# Fitting a minibinder to an ASCH domain-containing protein

This site on an ASCH domain-containing protein poses a mixed chemical problem. Lysines and arginines sit among acidic loops, aromatic rings and exposed backbone, and a binder must compensate for the water it strips from any polar group. Every structure and binding verdict here comes from computation, with no experiment behind it.

The target sequence is: MKSIKFRENLSKLILQGEKDTTWRLFDDKDLTEGDVLNFLVWETGEEFATAKIIDVKETTFQNLTEEDWAGHEKFVSDEEMYKRYTEYYKREVTPDTKVKIIKFELV

The starting binder, of 81 residues, is: NEVTFEELVRIYEAFLREIERIIRELREQGDFELAEILAKRLDYILRVYEEFLRRGPDQESMERVVDIMYDVLDDGNEDVD

Folding the sequences together gives this model.
């Protein structure tokens, strides 16, 4: 079973039903519609949920739609968003960067 | 040729020692944030290990400890916030 990690604050949003979408820039796990995933807390490695991917879409940051944002946490600004993703992936992230939009449902 | 319960216990214990070694090296290098993250993860996998020993040769329990060993060092595919 494939596993992905979420920071502790995001894991709480998922459990509360406030987050049902995750964005992945460089998907090295080939997350695909129908996959069943183990969700882990990034800080502790603890399992907190099991989820099924119900939809996968590829787009770019500049082409994100209202539906792509629905169920995803928001950033203070686009500039802060790009900065955080750049720091995380250690690669430049720009409006042209491809992003995989993954919607999931807890099982 | 399946992995036995006793073999998996030895593999898991070696893995625990390897994680402890990595934590020590990170601390010596001054990488205290990452060392703290791994220490929290080590605490969790020690609790899983205790339950694994308590349950004995159970298919579900043995599969779980294998999955955990693969996941502890994997930092990919996280959402940022």
């Amino acid at each position: 079973m494939k596993s992905i990690k979420f920071r502790e604050n995001l894991s709480k949003l998922i459990l509360q039903g406030e987050k049902d979408t995750t964005w992945r820039l460089f998907d090295d796990k080939d997350l695909t519609e129908g996959d069943v995933l183990n969700f882990l807390v990034w800080e502790t490695g603890e399992e907190f949920a099991t989820a099924k991917i119900i939809d996968v879409k590829e787009t770019t940051f500049q082409n994100l739609t209202e539906e792509d944002w629905a169920g995803h946490e928001k950033f203070v600004s686009d500039e802060e968003m790009y900065k955080r993703y750049t720091e995380y992936y250690k690669r430049e992230v720009t409006p042209d960067t491809k992003v995989k939009i993954i919607k999931f449902e807890l099982v | 040729n399946e992995v036995t319960f006793e073999e998996l216990v030895r593999i898991y214990e070696a893995f625990l020692r390897e994680i402890e070694r990595i934590i020590r090296e990170l601390r010596e290098q001054g990488d205290f944030e990452l060392a703290e993250i791994l220490a929290k993860r080590l605490d969790y996998i020690l609790r899983v290990y205790e339950e694994f020993l308590r349950r004995g040769p159970d298919q579900e329990s043995m599969e779980r400890v294998v999955d955990i060993m693969y996941d502890v060092l994997d930092d990919g595919n996280e959402d940022v916030d």

The binder meets the target through helix 2, helix 3 and a C-terminal loop, the tail. Each mutant is made from, and compared with, the best design so far, called the reference. Residues belong to the binder unless marked as the target's.

## The helices and the tail

Is p.Ile37Gly/p.Arg64His an upgrade? No, a predicted downgrade. In the reference, Ile37 of helix 2 rests against target Trp42 and Glu43, while Arg64 of helix 3 grazes target Glu47. The mutant cannot be placed reliably. Glycine plausibly removes packing and loosens the helix, but either substitution could be responsible.

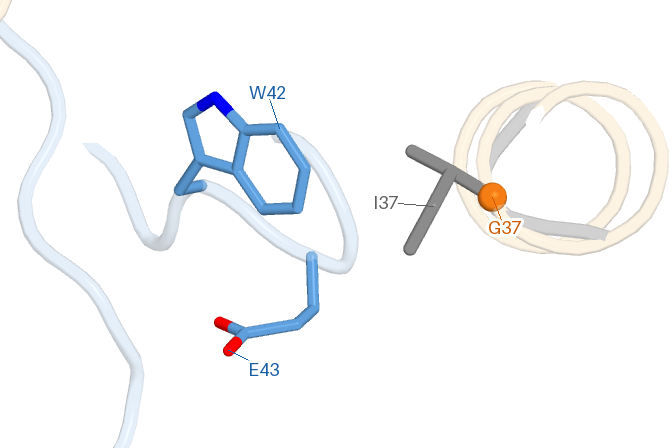
The p.Ile37Gly substitution, overlaid on the earlier pose, with the old side chain gray, the new residue orange, and target Trp42 and Glu43 blue. Dashes in these pictures mark polar contacts in a single prediction; the text goes by what most predictions agree on, which may be fewer bonds.

After p.Lys40Glu/p.Asp81Tyr, how well does this binder bind? Less well than before, by prediction. Lys40 of helix 2 brushes target Glu43 and Thr44, and the terminal Asp81 lies near the like charge of target Glu73. No dependable pose emerges, but Glu40 may introduce repulsion even as Tyr81 relieves it.

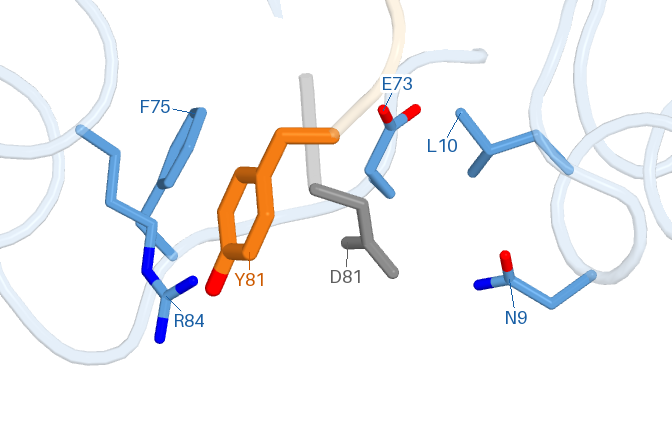
The p.Asp81Tyr substitution with target Glu73, Phe75 and Arg84.

What is the binding consequence of p.Arg41Trp/p.Asn77Leu? Reduced predicted binding. Arg41 of helix 2 hydrogen-bonds to the backbone of target Trp42, and Asn77 in the tail lies against target Arg24 and Lys29. The mutant's placement is uncertain; hydrophobic replacements may suit these polar surroundings poorly.

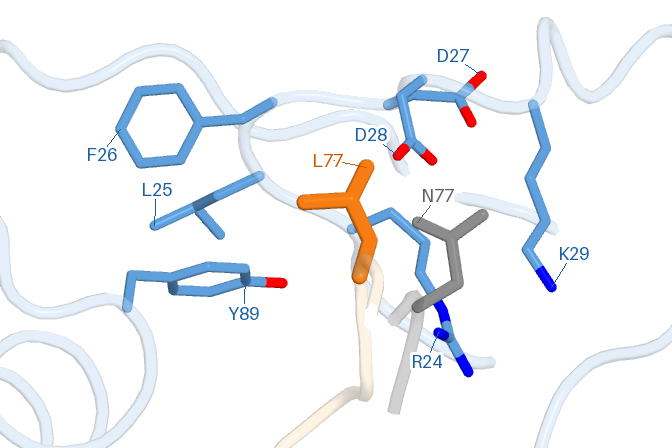
The p.Asn77Leu substitution with target Arg24, Asp28 and Lys29.

## The tip of the tail

True or false: would p.Val80His/p.Asp81Trp cost some binding? False; predicted binding is about retained, and the reference stands. Val80 touches target Arg84, Tyr85 and Tyr88, of which His80 keeps only the last. Trp81 exchanges the nearby charge of target Glu73 for packing against target Phe75, while Asp79 loses its salt bridge to target Arg24. Gains and losses may cancel.

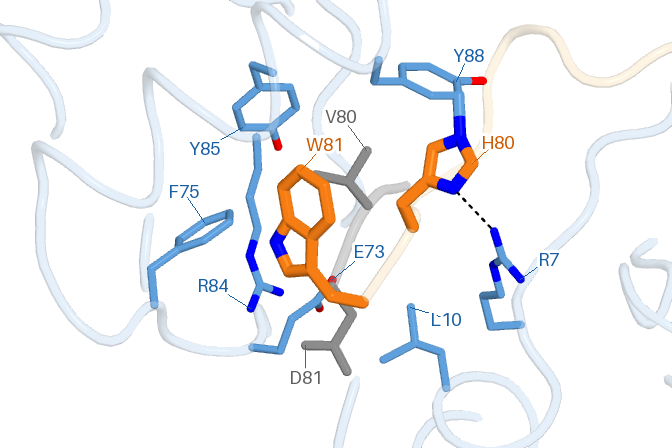
The p.Val80His/p.Asp81Trp substitutions with target Phe75, Tyr85 and Tyr88.

Which way does p.Ile37His/p.Asp79Gly shift affinity? Downward, in the prediction. Histidine puts a more polar group beside target Trp42, and glycine removes the carboxylate that bridges to target Lys19 and Arg24. Without a trustworthy structure, the cause stays open.

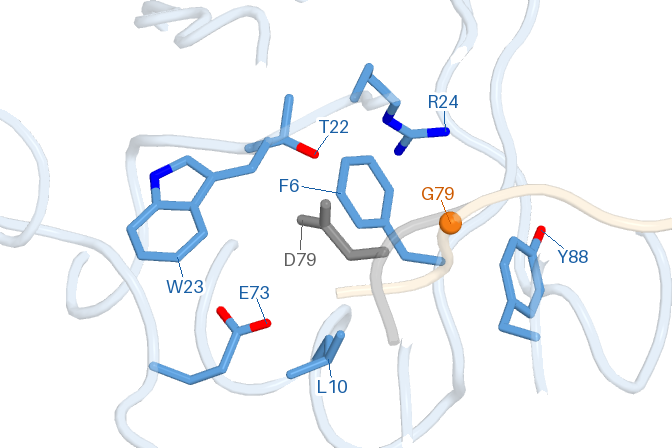
The p.Asp79Gly substitution, overlaid on the earlier pose, with target Thr22, Trp23 and Arg24.

Is p.Asp79Gln/p.Asp81Gly an upgrade? No, more of a predicted sidegrade, and it is not kept. Gln79 gives up the aspartate's salt bridges but hydrogen-bonds to target Tyr89, and the backbone of Gly81 bonds to target Lys19 and Thr22. The tail seems able to trade one polar arrangement for another.

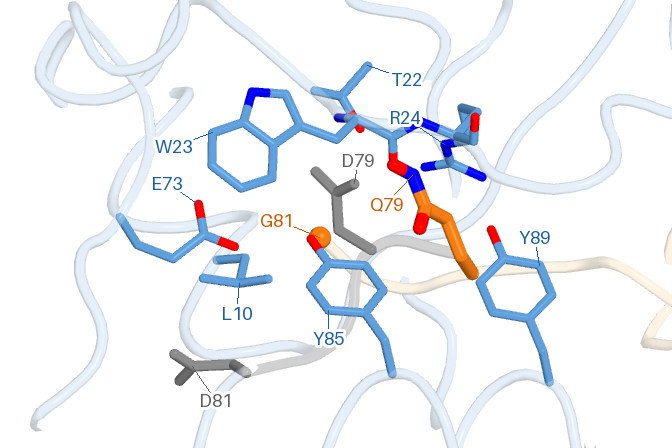
The p.Asp79Gln/p.Asp81Gly substitutions with target Thr22, Arg24 and Tyr89.

## The helical faces and positions 79 to 81

After p.Tyr44Ser/p.Asp81Glu, how well does this binder bind? It is expected to bind less well. Tyr44 of helix 2 covers target Gly45 and Glu46, which serine is probably too small to do, and Glu81 retains the negative charge of Asp81. The mutant has no reliable pose to confirm either effect.

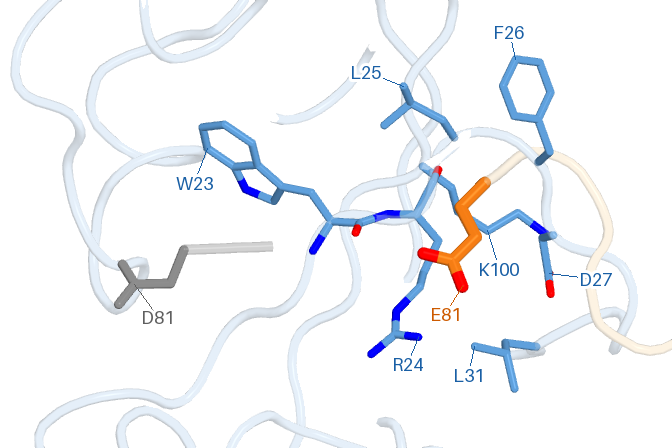
The p.Asp81Glu substitution, overlaid on the earlier pose, with target Trp23, Arg24 and Asp27.

What does p.Tyr44Ala/p.Asp79Thr mean for binding? A computed reduction. The ring over target Gly45 and Glu46 goes again, now together with the charge that pairs Asp79 with target Lys19 and Arg24. The new contacts cannot be assigned.

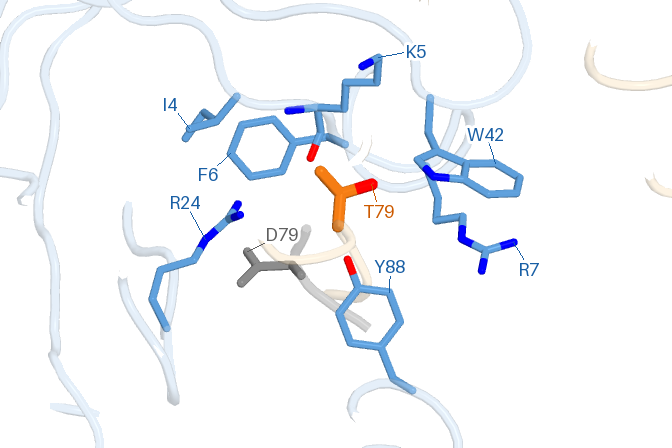
The p.Asp79Thr substitution, overlaid on the earlier pose, with target Lys5, Phe6 and Arg24.

True or false: would p.Tyr44Ala/p.Val80Ala cost some binding? True, predicted binding falls. Both substitutions trim packing surface, against target Gly45 and Glu46 and around target Tyr85 respectively, and no convincing pose results. Losses in all three mutants lacking Tyr44 suggest that its ring matters, though none changes it alone.

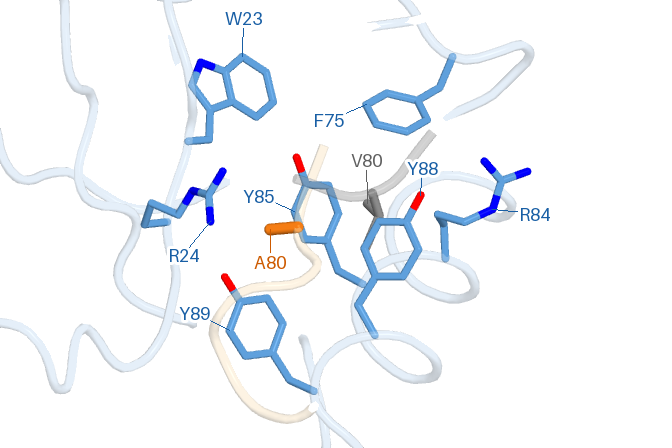
The p.Val80Ala substitution with target Arg84, Tyr85 and Tyr88.

Which way does p.Ile68Arg/p.Asp79Gly/p.Val80Ala shift affinity? Sharply upward, by prediction, and this mutant replaces the starting design as the reference. Ile68 of helix 3 has no steady partner, whereas the longer, cationic Arg68 hydrogen-bonds to target Ser3 and forms a salt bridge with target Glu47. That glutamate also gains a hydrogen bond from Tyr44 and a salt bridge from Arg64.

In the tail, Gly79 barely meets the target, Ala80 holds target Tyr88, and Asp81 now engages target Lys19, Thr22 and Trp23, former partners of Asp79. Both tail substitutions also occur in losing mutants, so Arg68 is a plausible driver, but its share is not isolated.

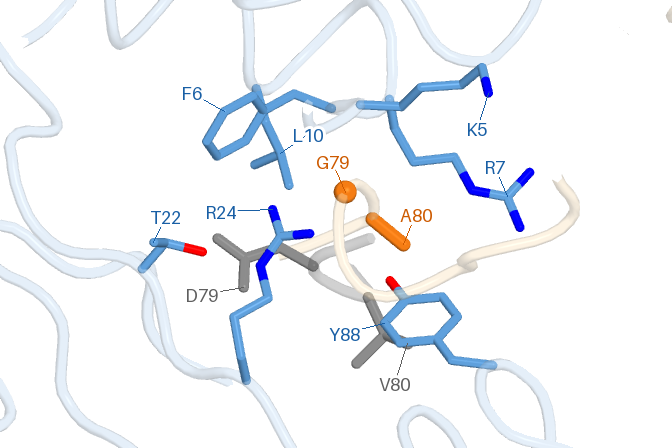
The p.Asp79Gly/p.Val80Ala substitutions with target Phe6, Arg24 and Tyr88.

Is p.Ile37Trp/p.Arg41Pro/p.Gly79Gln an upgrade? No, a large predicted downgrade. Ile37 and Arg41 both contact target Trp42, while Gly79 only skims the surface. The mutant finds no credible placement. Proline may disrupt helix 2, and the two bulkier residues may add crowding.

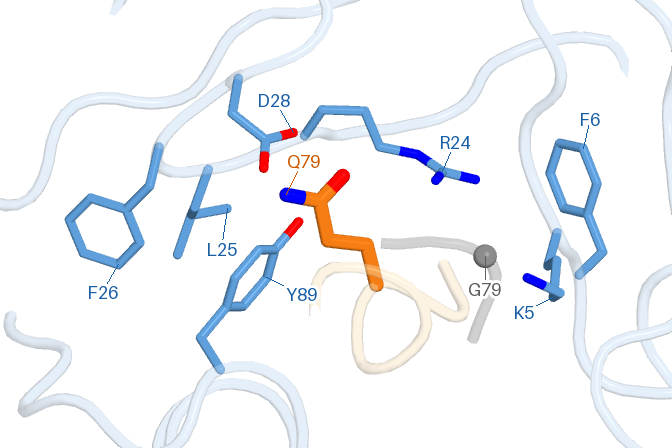
The p.Gly79Gln substitution, overlaid on the earlier pose, with target Lys5, Phe6 and Arg24.

## Position 78 and the helix 2 contacts

After p.Arg41Lys/p.Asn77Ser/p.Glu78Phe, how well does this binder bind? Far less well, as modelled. Lys41 preserves the bond to the backbone of target Trp42, Ser77 makes little contact, like Asn77 before it, and Phe78 extends its position's packing from target Tyr89 to target Tyr88 and Lys90. These local contacts do not explain the drop. It may instead reflect hydrogen bonds lost elsewhere, from Tyr44 to target Glu47 and from Arg68 to target Ser3.

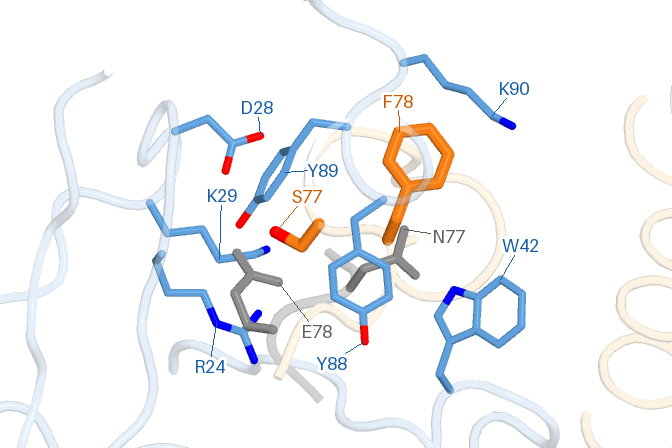
The p.Asn77Ser/p.Glu78Phe substitutions, with the old binder overlaid on the new pose, beside target Arg24, Tyr88 and Tyr89.

What is the binding consequence of p.Arg47Ser/p.Asp74Asn/p.Glu78Arg? Reduced predicted binding. Ser47 in helix 2 forfeits the salt bridge to target Glu46, and Asn74 in the tail forfeits the one to target Lys29. Arg78 touches target Tyr89 just as glutamate does. The missing charge pairs are a likely cause, along with the lost bond from Tyr44 to target Glu47.

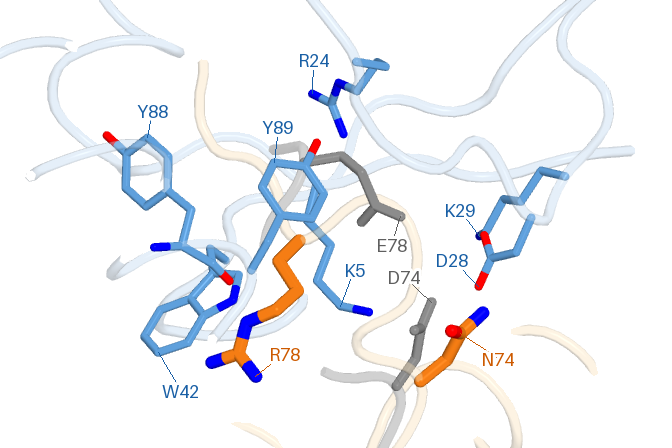
The p.Asp74Asn/p.Glu78Arg substitutions with target Lys5, Lys29 and Tyr89.

True or false: would p.Asn77Glu/p.Glu78Tyr/p.Asp81Phe cost some binding? False; computed binding stays about level, and the reference is unchanged. Glu77 gains a salt bridge to target Lys29 but approaches the like charge of target Asp28, while Tyr78 stays against target Tyr89. Phe81 trades the aspartate's side-chain hydrogen bonds for packing among target Phe75, Arg84, Tyr85 and Tyr88. The exchanges appear to balance.

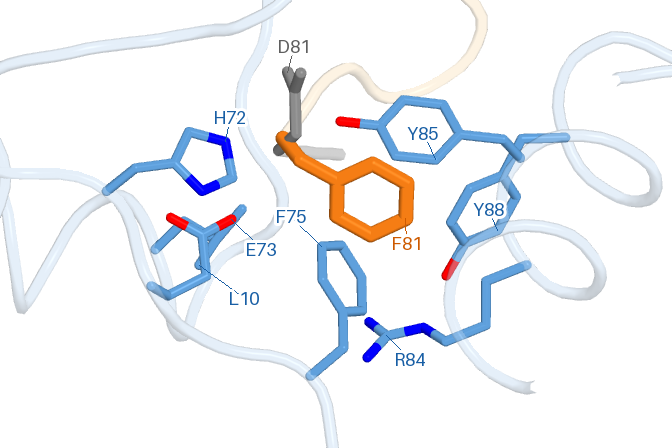
The p.Asp81Phe substitution with target Phe75, Tyr85 and Tyr88.

Which way does p.Arg41Asn/p.Glu78Tyr shift affinity? Upward, in the prediction, and both substitutions enter the reference. Arg41 holds a positive charge near target Lys5. The neutral amide of Asn41 avoids this and extends hydrogen bonding from the backbone of target Trp42 to that of target Glu43 and Gly45. Tyr78 only grazes target Arg24 and Tyr89, so Asn41 looks the likelier contributor, although it is not tested alone.

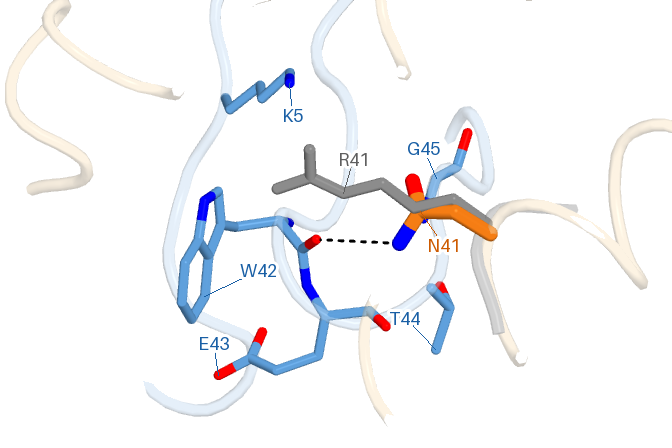
The p.Arg41Asn substitution with target Lys5, Trp42, Glu43 and Gly45.

## The helices and positions 80 and 81

Is p.Asp71Ala/p.Asp74Gln/p.Ala80Asn an upgrade? No, a steep predicted downgrade. Ala71 in helix 3 loses the hydrogen bond to target Ser3 and the packing against target Leu40, and Gln74 loses the salt bridge to target Lys29. The bonds from Tyr44 to target Glu47 and from Arg68 to target Ser3 also vanish. Asn80 adds contacts with target Arg24 and Tyr89, apparently too little to compensate.

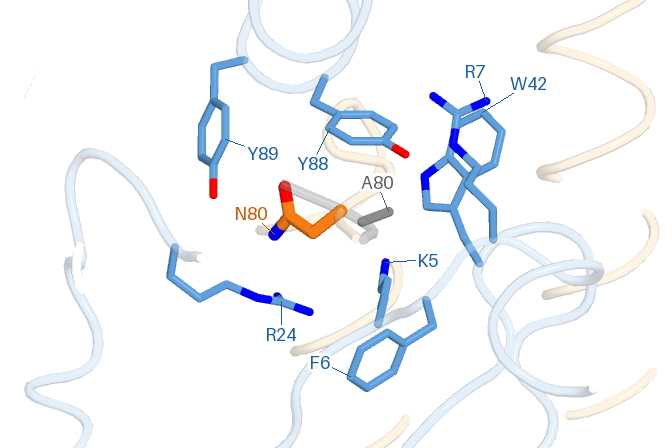
The p.Ala80Asn substitution with target Arg7, Arg24 and Tyr89.

After p.Asn41Arg/p.Asp81Pro, how well does this binder bind? It is expected to bind less well. Arg41 restores the like charge near target Lys5 and drops the bonds to target Glu43 and Gly45. Pro81 packs against target Leu10, Tyr85 and Tyr88 but lacks the aspartate's salt bridge to target Arg24, and Arg68 loses its bond to target Ser3. This fits a preference for Asn41, though proline may share the blame.

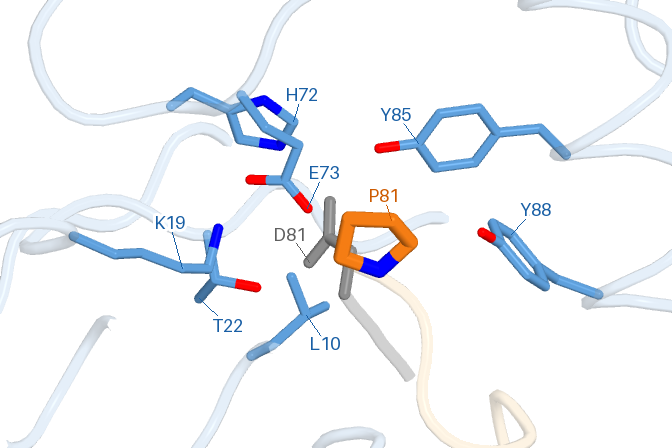
The p.Asp81Pro substitution with target Leu10, Tyr85 and Tyr88.

What does p.Ala14Asp/p.Asp81Gly mean for binding? Enhanced predicted binding, so this mutant becomes the reference. Position 14 in helix 1 has no steady target contact before or after. Asp81 is well connected but close to target Glu73; Gly81 sheds that side chain and bonds through its backbone to target Lys19, Thr22 and His72. Asn77 now settles against target Tyr89, and Tyr78 gains packing and a backbone bond with target Tyr88. Less repulsion and a more flexible tail may help, but Gly81 gives no gain when paired with Gln79 above, so context or Asp14 may matter.

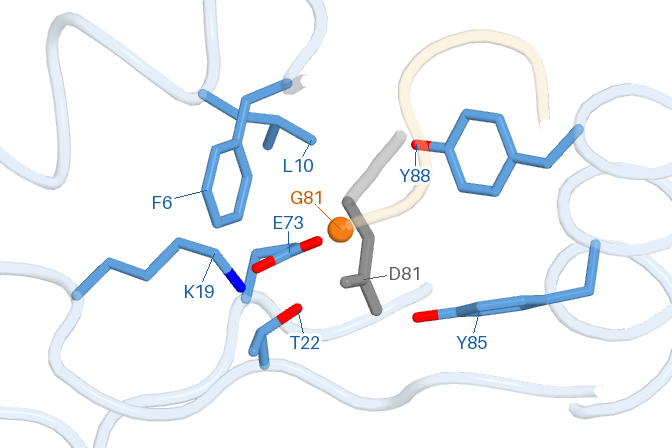
The p.Asp81Gly substitution with target Lys19, Thr22 and Glu73.

True or false: would p.Ile37Ala/p.Gly81Pro cost some binding? True, modelled binding drops. Ala37 still touches target Trp42 but no longer reaches target Glu43. Pro81 gains packing against target Tyr85 and Tyr88 yet loses the hydrogen bond to target His72. Bonds from Asn41 to target Glu43 and from Arg68 to target Ser3 also go. Together these losses seem to outweigh a new salt bridge from Glu33 to target Arg7.

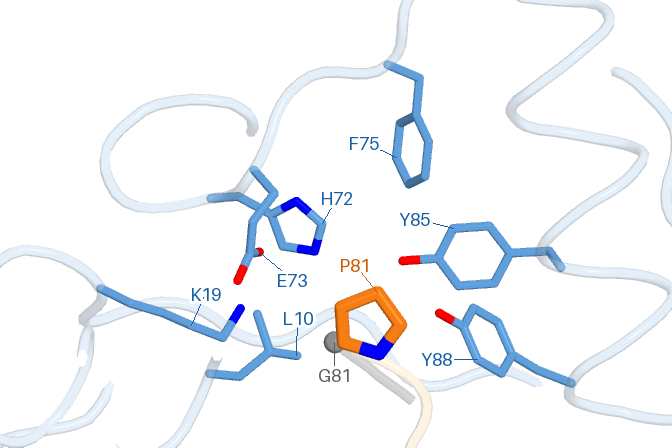
The p.Gly81Pro substitution with target His72, Tyr85 and Tyr88.

## The whole interface

The best design carries p.Ala14Asp/p.Arg41Asn/p.Ile68Arg/p.Glu78Tyr/p.Asp79Gly/p.Val80Ala/p.Asp81Gly. It is predicted to bind far better than the start, with a confidently modelled interface.

Its sequence is: NEVTFEELVRIYEDFLREIERIIRELREQGDFELAEILAKNLDYILRVYEEFLRRGPDQESMERVVDRMYDVLDDGNYGAG

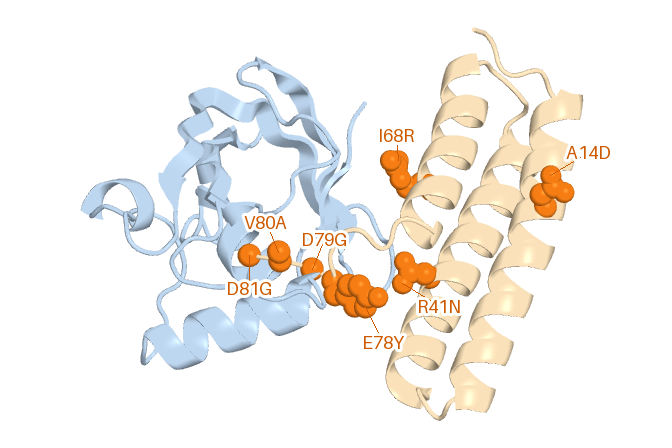
The final complex, with the target pale blue, the binder pale orange and side chains that differ from the start as orange spheres.

On helix 2, the predictions favor side chains that complement the target loop from Trp42 to Glu47: hydrophobic Ile37 for packing, neutral Asn41 for bonding to backbone, aromatic Tyr44, and cationic Arg47 opposite target Glu46. On helix 3, they favor Arg64 and Arg68 around target Glu47, with Arg68 and Asp71 both bonding to target Ser3. Every mutant seen to lose the Arg68 bond to that serine fares worse.

In the tail, they favor acidic Asp74 beside target Lys29 and small residues at positions 79 to 81, where the backbone makes the hydrogen bonds. Aromatic residues at position 81 bring no gain in the combinations tried. Because substitutions always come in groups, each preference remains an inference. Within that limit, the predictions argue against shrinking Ile37 or Tyr44, removing the charges at positions 47, 71 and 74, returning a positive charge to position 41, and placing proline in helix 2 or at the tip of the tail.